Biochemist: The target is the GAT domain of TOM1-like protein 6 from Arabidopsis thaliana.

Its sequence is: EVEGLSLSSIESMRDVMDLLGDMLQAVDPSDREAVKDEVIVDLVERCRSNQKKLMQMLTSTGDDELLGRGLDLNDSLQILLAKHDAIAS

The starting minibinder is: SEKERLFREAVKEINAILLAAQFEMLAVGFMSDLPQEEAEEKLNKIIEEAIEEFEGVIEKYPSEPVRKAVEEATATLYRFKRLLLRLRQ

The predicted pose of the binder on its target:
């Protein structure tokens, strides 16, 4: 069953994003080994999957408030994933 | 300056402790067959052990900025716990 964009889905996606963000704050940017741990990789993959789902939901939502919240979340996800990719590269 | 060097050294130790604790907490949080009460107990124990290590950093680098950095790291661990427990529900 496919769910549309909802406040609860946005909050759940943000919670996962915040976990990754908190960990990346503690990582030494020059220590590429820290972000290769399978637990961090799994969390990154969850964030990437959530971003794909979010993009699909954004194209089908008619609620302007949810759209705004979703677009804000997408911007935050983009920034966070770019931070991870810079450390991992 | 010497103060800046010592602070940077302390922050590196604080961040290493924080990150190690976060790795352990994620492992607990992803144990899908662990009861919620048992997960919370394990997360609390990880935080207690990290706090003991943070006290060691304060003893090694006694200064107000280091105490504040430890307070911030401790708050991060409690927020991390709250997020993990919420995502498990």
């Amino acid at each position: 069953e496919v769910e549309g964009l909802s406040l609860s889905s946005i909050e759940s996606m943000r919670d996962v994003m915040d976990l990754l963000g908190d960990m990346l704050q503690a990582v030494d940017p020059s220590d590429r080994e820290a972000v290769k741990d399978e637990v961090i990789v799994d969390l990154v993959e969850r964030c990437r999957s959530n971003q794909k789902k979010l993009m699909q939901m954004l194209t089908s939502t008619g609620d302007d408030e949810l759209l705004g919240r979703g677009l804000d979340l997408n911007d935050s996800l983009q920034i966070l994933l770019a931070k991870h990719d810079a450390i991992a590269s | 300056s010497e103060k800046e060097r010592l602070f940077r050294e302390a922050v590196k130790e604080i961040n290493a402790i924080l990150l190690a604790a976060q790795f352990e907490m994620l492992a607990v949080g992803f144990m899908s067959d662990l009861p919620q009460e048992e997960a919370e107990e394990k997360l609390n124990k990880i935080i207690e052990e990290a706090i003991e290590e943070f006290e060691g950093v304060i003893e090694k680098y006694p200064s107000e900025p280091v105490r504040k950095a430890v307070e911030e790291a401790t708050a991060t661990l409690y927020r991390f716990k709250r997020l993990l427990l919420r995502l498990r529900q």

Structural biologist: All structures and effects on binding here are computed, not measured.

Biochemist: With N15K, how does the binder compare with the starting design?

Structural biologist: It is predicted to bind worse, so the start remains the current lead. Lys15, on the binder's first helix, rests against target Ala26 just as the asparagine does. Nearby, binder Gln22 gains a hydrogen bond to the backbone of target Asp22, while binder Leu19 loses contact with target Met23. That lost hydrophobic packing may outweigh the new bond.

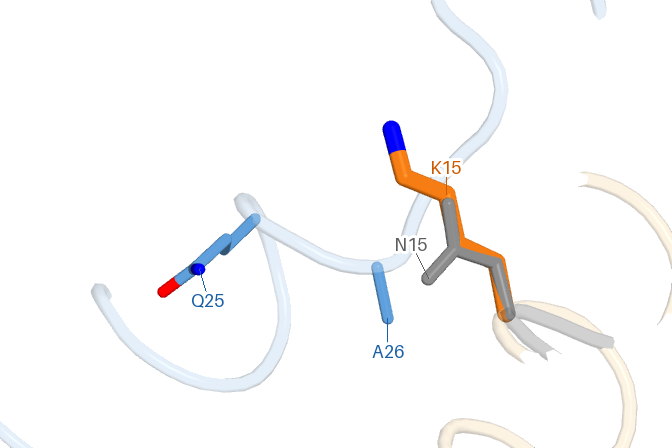
N15K beside target Gln25 and Ala26, with the old side chain gray, the new one orange and target residues blue. Only one of the repeated predictions is pictured each time, with dashes for its possible hydrogen bonds; the text counts only contacts that most of the models share.

Biochemist: Would you call L19F beneficial, detrimental or neutral?

Structural biologist: Strongly detrimental in the prediction, and it is dropped. Binder Leu19, on the first helix, fits against target Met23, Ala26 and Val27. With phenylalanine there, the binder has no reliable placement on the target. Both residues are hydrophobic, so the likely problem is shape: a broad, rigid ring may not fit where leucine does.

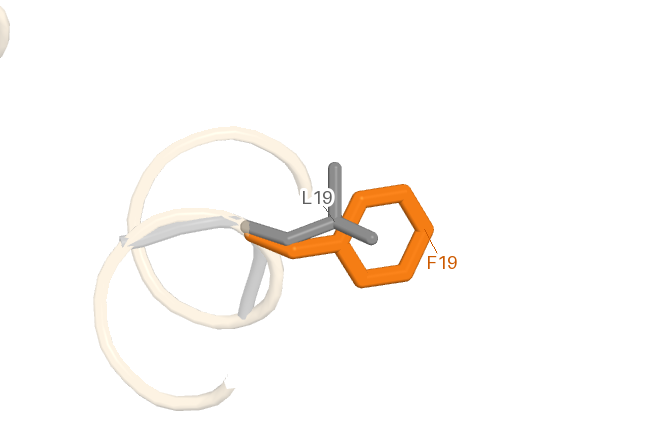
L19F, with the old binder overlaid on the new pose and no target residue near enough to draw.

Biochemist: I'm worried that Q22L with F30E might wreck binding. Should I be?

Structural biologist: Yes, predicted binding is far worse, so the pair is set aside. On the lead's first helix, Gln22 touches target Met23, and Phe30 lies against target Leu43 and Arg46. The variant gives no dependable complex. Placing a charged glutamate against that leucine could be costly, but this variant cannot separate the two mutations.

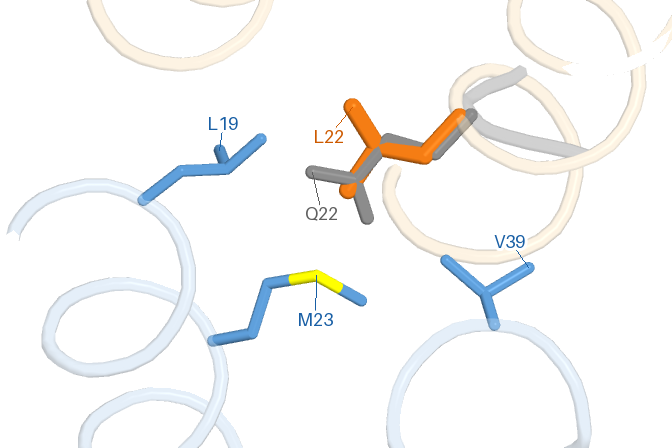
Q22L with target Leu19, Met23 and Val39, the old binder overlaid on the new pose.

Biochemist: How does F80Y compare with the current lead?

Structural biologist: It is expected to bind far worse and is not kept. Phe80, on the binder's third helix, covers target Leu19, Asp22 and Met23. Tyrosine adds only a hydroxyl, yet the binding arrangement becomes uncertain. Perhaps a polar group at the ring's tip reaches into the hydrophobic patch without room or a hydrogen-bonding partner.

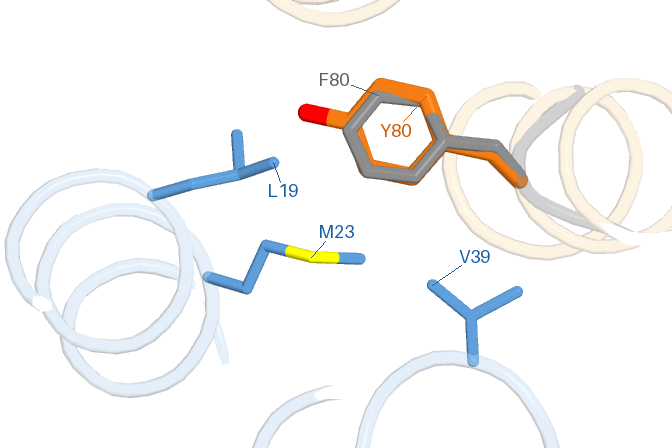
F80Y with target Leu19, Met23 and Val39, the old binder superimposed on the new pose.

Biochemist: Which label fits L18H: beneficial, detrimental or neutral?

Structural biologist: Detrimental, by a large computed margin, so leucine stays. Binder Leu18, on the first helix, meets target Ala26, whereas the histidine variant cannot be placed with confidence. Alanine's methyl group offers a polar ring no hydrogen bond, which may make leucine the better neighbor.

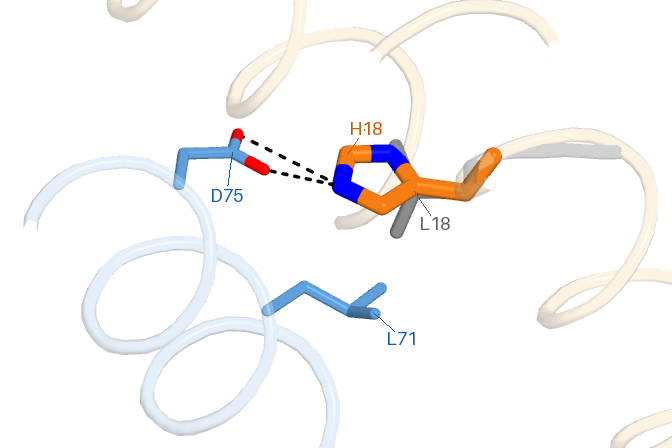
L18H with target Leu71 and Asp75, the old binder overlaid on the new pose.

Biochemist: Should I worry about F30D?

Structural biologist: Yes, binding is predicted to worsen sharply, and the lead is unchanged. Binder Phe30 contacts target Leu43 and Arg46, but with aspartate no convincing complex emerges. Although an acid could in principle pair with that arginine, nonpolar contact appears to matter more here. This also fits the earlier variant containing F30E.

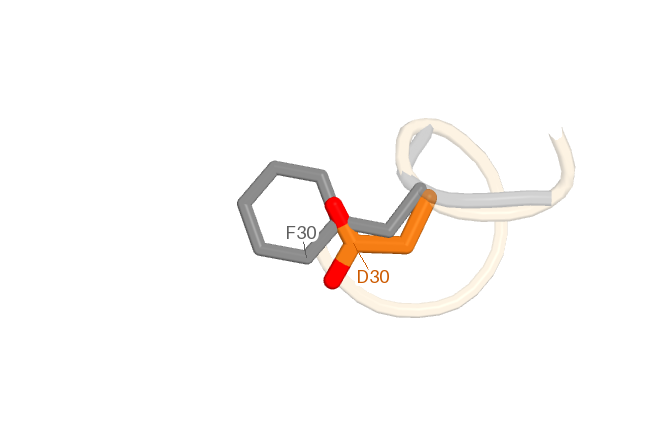
F30D, with the old binder superimposed on the new pose and no target residue within drawing range.

Biochemist: How does the binder fare with L19V and L87I together?

Structural biologist: Its modelled binding is far worse, so neither is carried forward. In the lead, binder Leu19 meets target Met23, Ala26 and Val27, while Leu87 on the third helix meets target Asp15, Val16 and Leu19. The variant's pose is too uncertain to read. Both replacements branch close to the backbone and might fit less snugly, but either could be responsible.

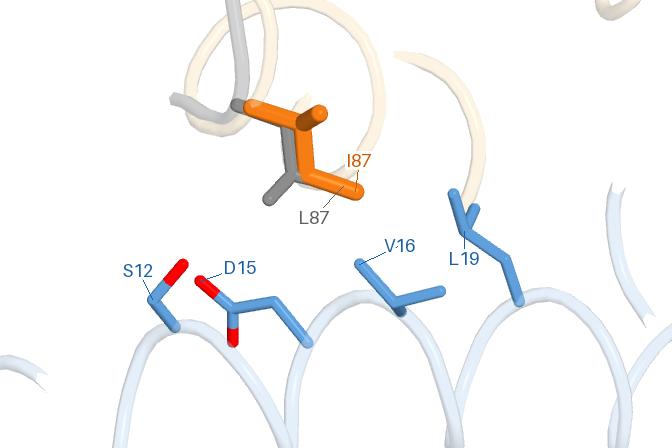
L87I with target Ser12, Asp15, Val16 and Leu19.

Biochemist: Is L83I beneficial, detrimental or neutral?

Structural biologist: It is predicted to be beneficial and becomes the current lead. On the binder's third helix, Leu83 touches target Asp15, Asp18 and Leu19. Isoleucine keeps target Asp15 and Leu19 but leaves Asp18. Its shape may suit this edge of the hydrophobic patch, though the contacts alone don't explain the gain.

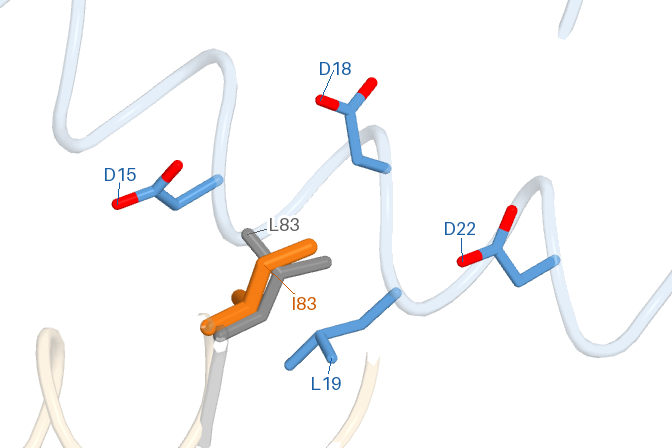
L83I with target Asp15, Asp18, Leu19 and Asp22.

Biochemist: Is there reason to fear Q22L combined with R79N?

Structural biologist: Yes, binding is expected to weaken, and neither is kept. Arg79, on the binder's third helix, forms a salt bridge with target Asp22, whereas the shorter, neutral asparagine makes no lasting contact. Binder Leu22 retains target Met23 and adds Asp22.

Packing also shifts along the first helix. Binder Phe23 trades target Val39 for Ala34, and binder Phe30 gains target Val39 and Asp42, while binder Asn15 and Leu19 lose target Ala26 and Met23, respectively. The missing salt bridge is a plausible cause, but it isn't isolated.

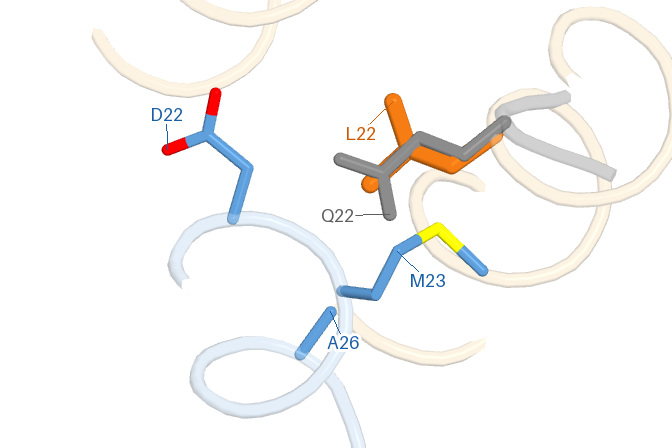
Q22L with target Asp22, Met23 and Ala26.

Biochemist: How does F23I plus F30L compare with the current lead?

Structural biologist: It is predicted to bind better, so both mutations join L83I in the lead. On the first helix, Phe23 contacts target Met23, Asp37, Val39 and Ile40, of which isoleucine keeps Asp37 and Ile40. Binder Phe30 rests on target Leu43, while Leu30 only grazes target Asp42 and Arg46. Binder Leu19 also loses target Ala26. Smaller hydrophobic side chains may let the helices settle together more easily, but the contacts offer no clear explanation, and neither mutation can take sole credit.

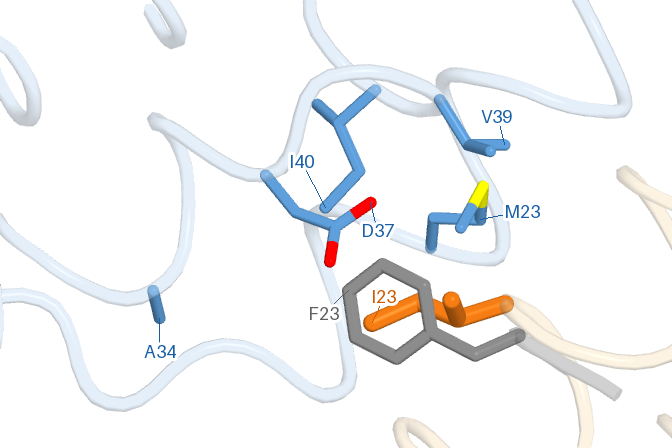
F23I with target Met23, Ala34, Asp37, Val39 and Ile40.

Biochemist: What label would you give A27K?

Structural biologist: Slightly beneficial, as computed, and it is added to the lead. Ala27, on the binder's first helix, scarcely reaches target Val39, while lysine lies against it. The small gain probably comes from lysine's long hydrocarbon stem, since no salt bridge appears.

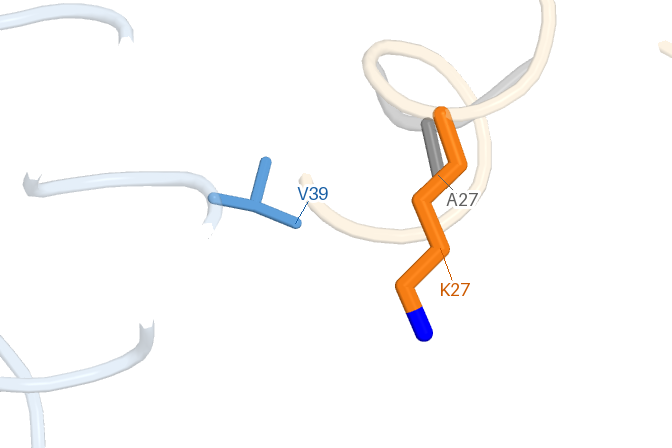
A27K beside target Val39.

Biochemist: Should I be concerned about N15K on this lead?

Structural biologist: No, predicted binding is about the same, and Asn15 stays. Either side chain touches target Ala26, and binder Leu19 regains contact with that alanine. This time binder Leu19 doesn't lose target Met23, which may be why the same mutation fares differently in this background.

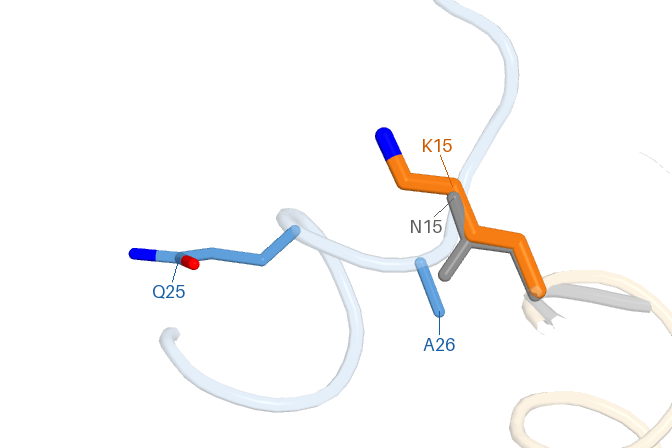
N15K with target Gln25 and Ala26.

Biochemist: How does I83K measure up against the current lead?

Structural biologist: It binds comparably in the prediction, so isoleucine remains. Lysine preserves the contacts with target Asp15 and Leu19, adds Asp18, and forms a salt bridge with target Asp22. However, binder Arg79 loses its own bridge to that aspartate, so one charge pair seems simply to replace another. Elsewhere, binder Leu87 gains target Ser12, and binder Ile23 loses target Ile40.

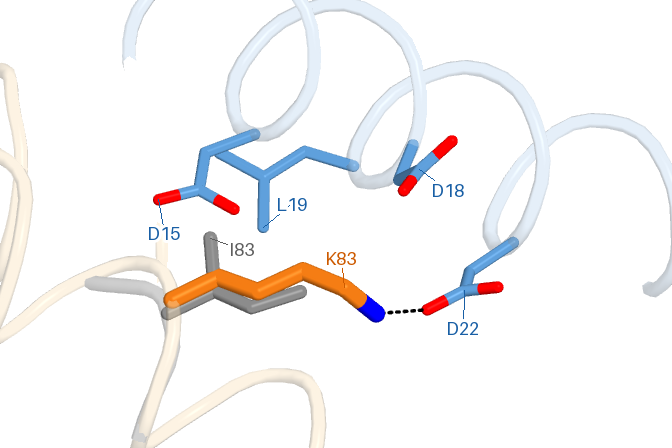
I83K with target Asp15, Asp18, Leu19 and Asp22.

Biochemist: Beneficial, detrimental or neutral for R86H?

Structural biologist: Neutral, as modelled, and it isn't adopted. Arg86, on the binder's third helix, makes a salt bridge with target Asp15, and histidine substitutes a hydrogen bond. Binder Leu19 picks up target Ala26, while binder Ile23 lets go of target Ile40. A polar partner may be enough for this aspartate.

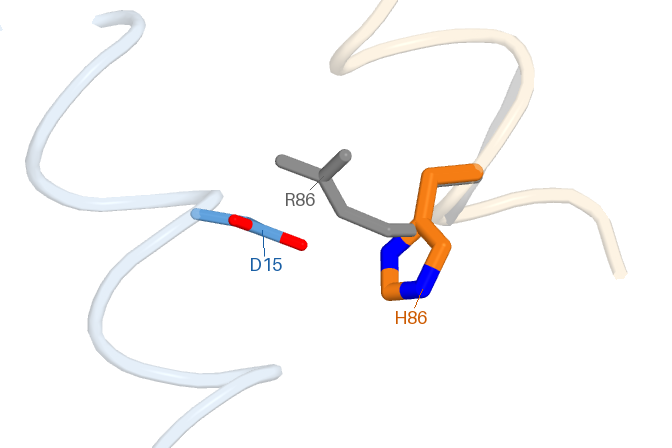
R86H beside target Asp15.

Biochemist: Could Q89N spoil binding?

Structural biologist: It is predicted to leave binding essentially alone, so the lead stands. This residue sits in the loop at the binder's C-terminus, where neither amide side chain holds a contact with the target. Binder Leu30 loses its packing against target Arg46, at no apparent cost.

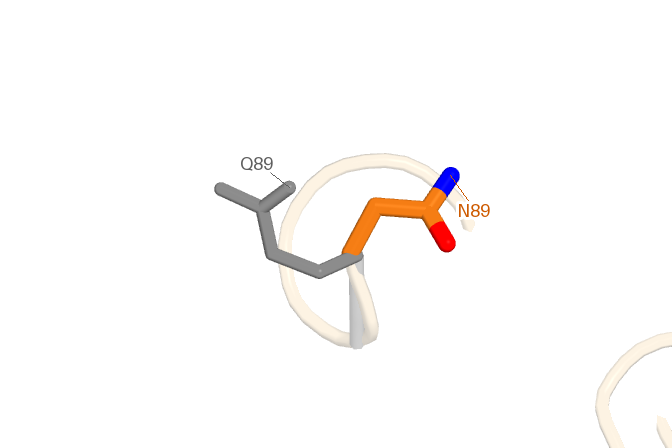
Q89N, with no target residue close enough to show.

Biochemist: With F80D, how does the binder compare with the current lead?

Structural biologist: Its computed binding is comparable, and Phe80 is retained. Aspartate still touches target Leu19 and Asp22, but loses Met23 and puts a negative charge close to that of target Asp22. Binder Gln22 gains a hydrogen bond to the backbone of target Asp22, while binder Ile23 and Leu30 lose packing with target Ile40 and Arg46, respectively.

These contacts don't explain the tolerance. Aspartate may be too short to reach where tyrosine's hydroxyl would sit, but the two mutations are also made in different leads.

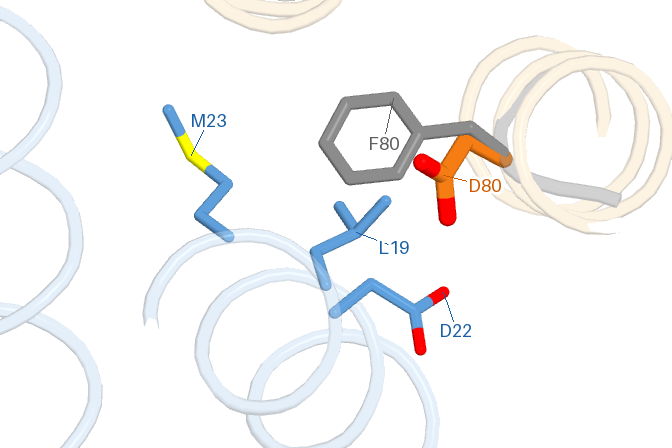
F80D with target Leu19, Asp22 and Met23.

Biochemist: Which design ranks highest overall?

Structural biologist: The one carrying F23I, A27K, F30L and L83I. It is predicted to bind far better than the start, with a confidently modelled interface.

Its sequence is: SEKERLFREAVKEINAILLAAQIEMLKVGLMSDLPQEEAEEKLNKIIEEAIEEFEGVIEKYPSEPVRKAVEEATATLYRFKRILLRLRQ

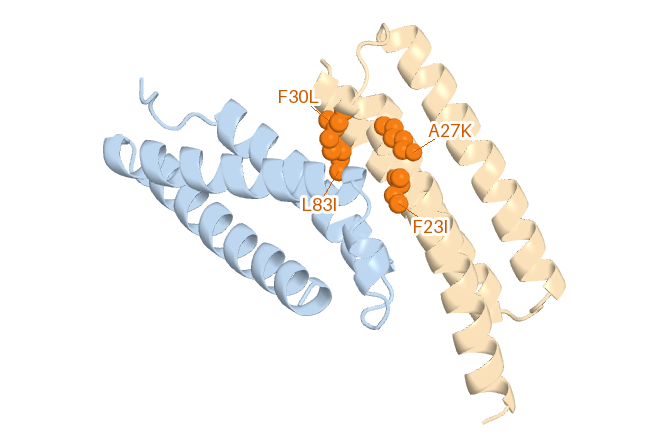
The whole final complex, with the target pale blue, the binder pale orange and side chains that differ from the start as orange spheres.

Biochemist: So what does this target want from a binder?

Structural biologist: The predictions favor two helices covering a hydrophobic surface, with polar partners along its acidic edge. On the binder's first helix, they favor leucines at 18 and 19 against target Met23, Ala26 and Val27. Binder Ile23, Leu26, Lys27 and Met31 gather around target Val39, and Leu30 meets target Arg46 through packing and a backbone hydrogen bond. As a pair, Ile23 and Leu30 are preferred to phenylalanines.

On the third helix, binder Phe80, Ile83, Leu84 and Leu87 cover target Val16, Leu19 and Met23, with isoleucine preferred to leucine at 83. Binder Arg79 pairs with target Asp18 and Asp22, and binder Arg86 with target Asp15. In this design, lysine at 83, histidine at 86 and even aspartate at 80 are each tolerated without predicted gain.

The predictions argue against phenylalanine at binder position 19, histidine at 18, tyrosine at 80 and an acid at 30, at least in the starting background. They also disfavor L19V with L87I, and Q22L with R79N. Overall, they seem to reward side chains that fit the surface more than those that merely add contacts.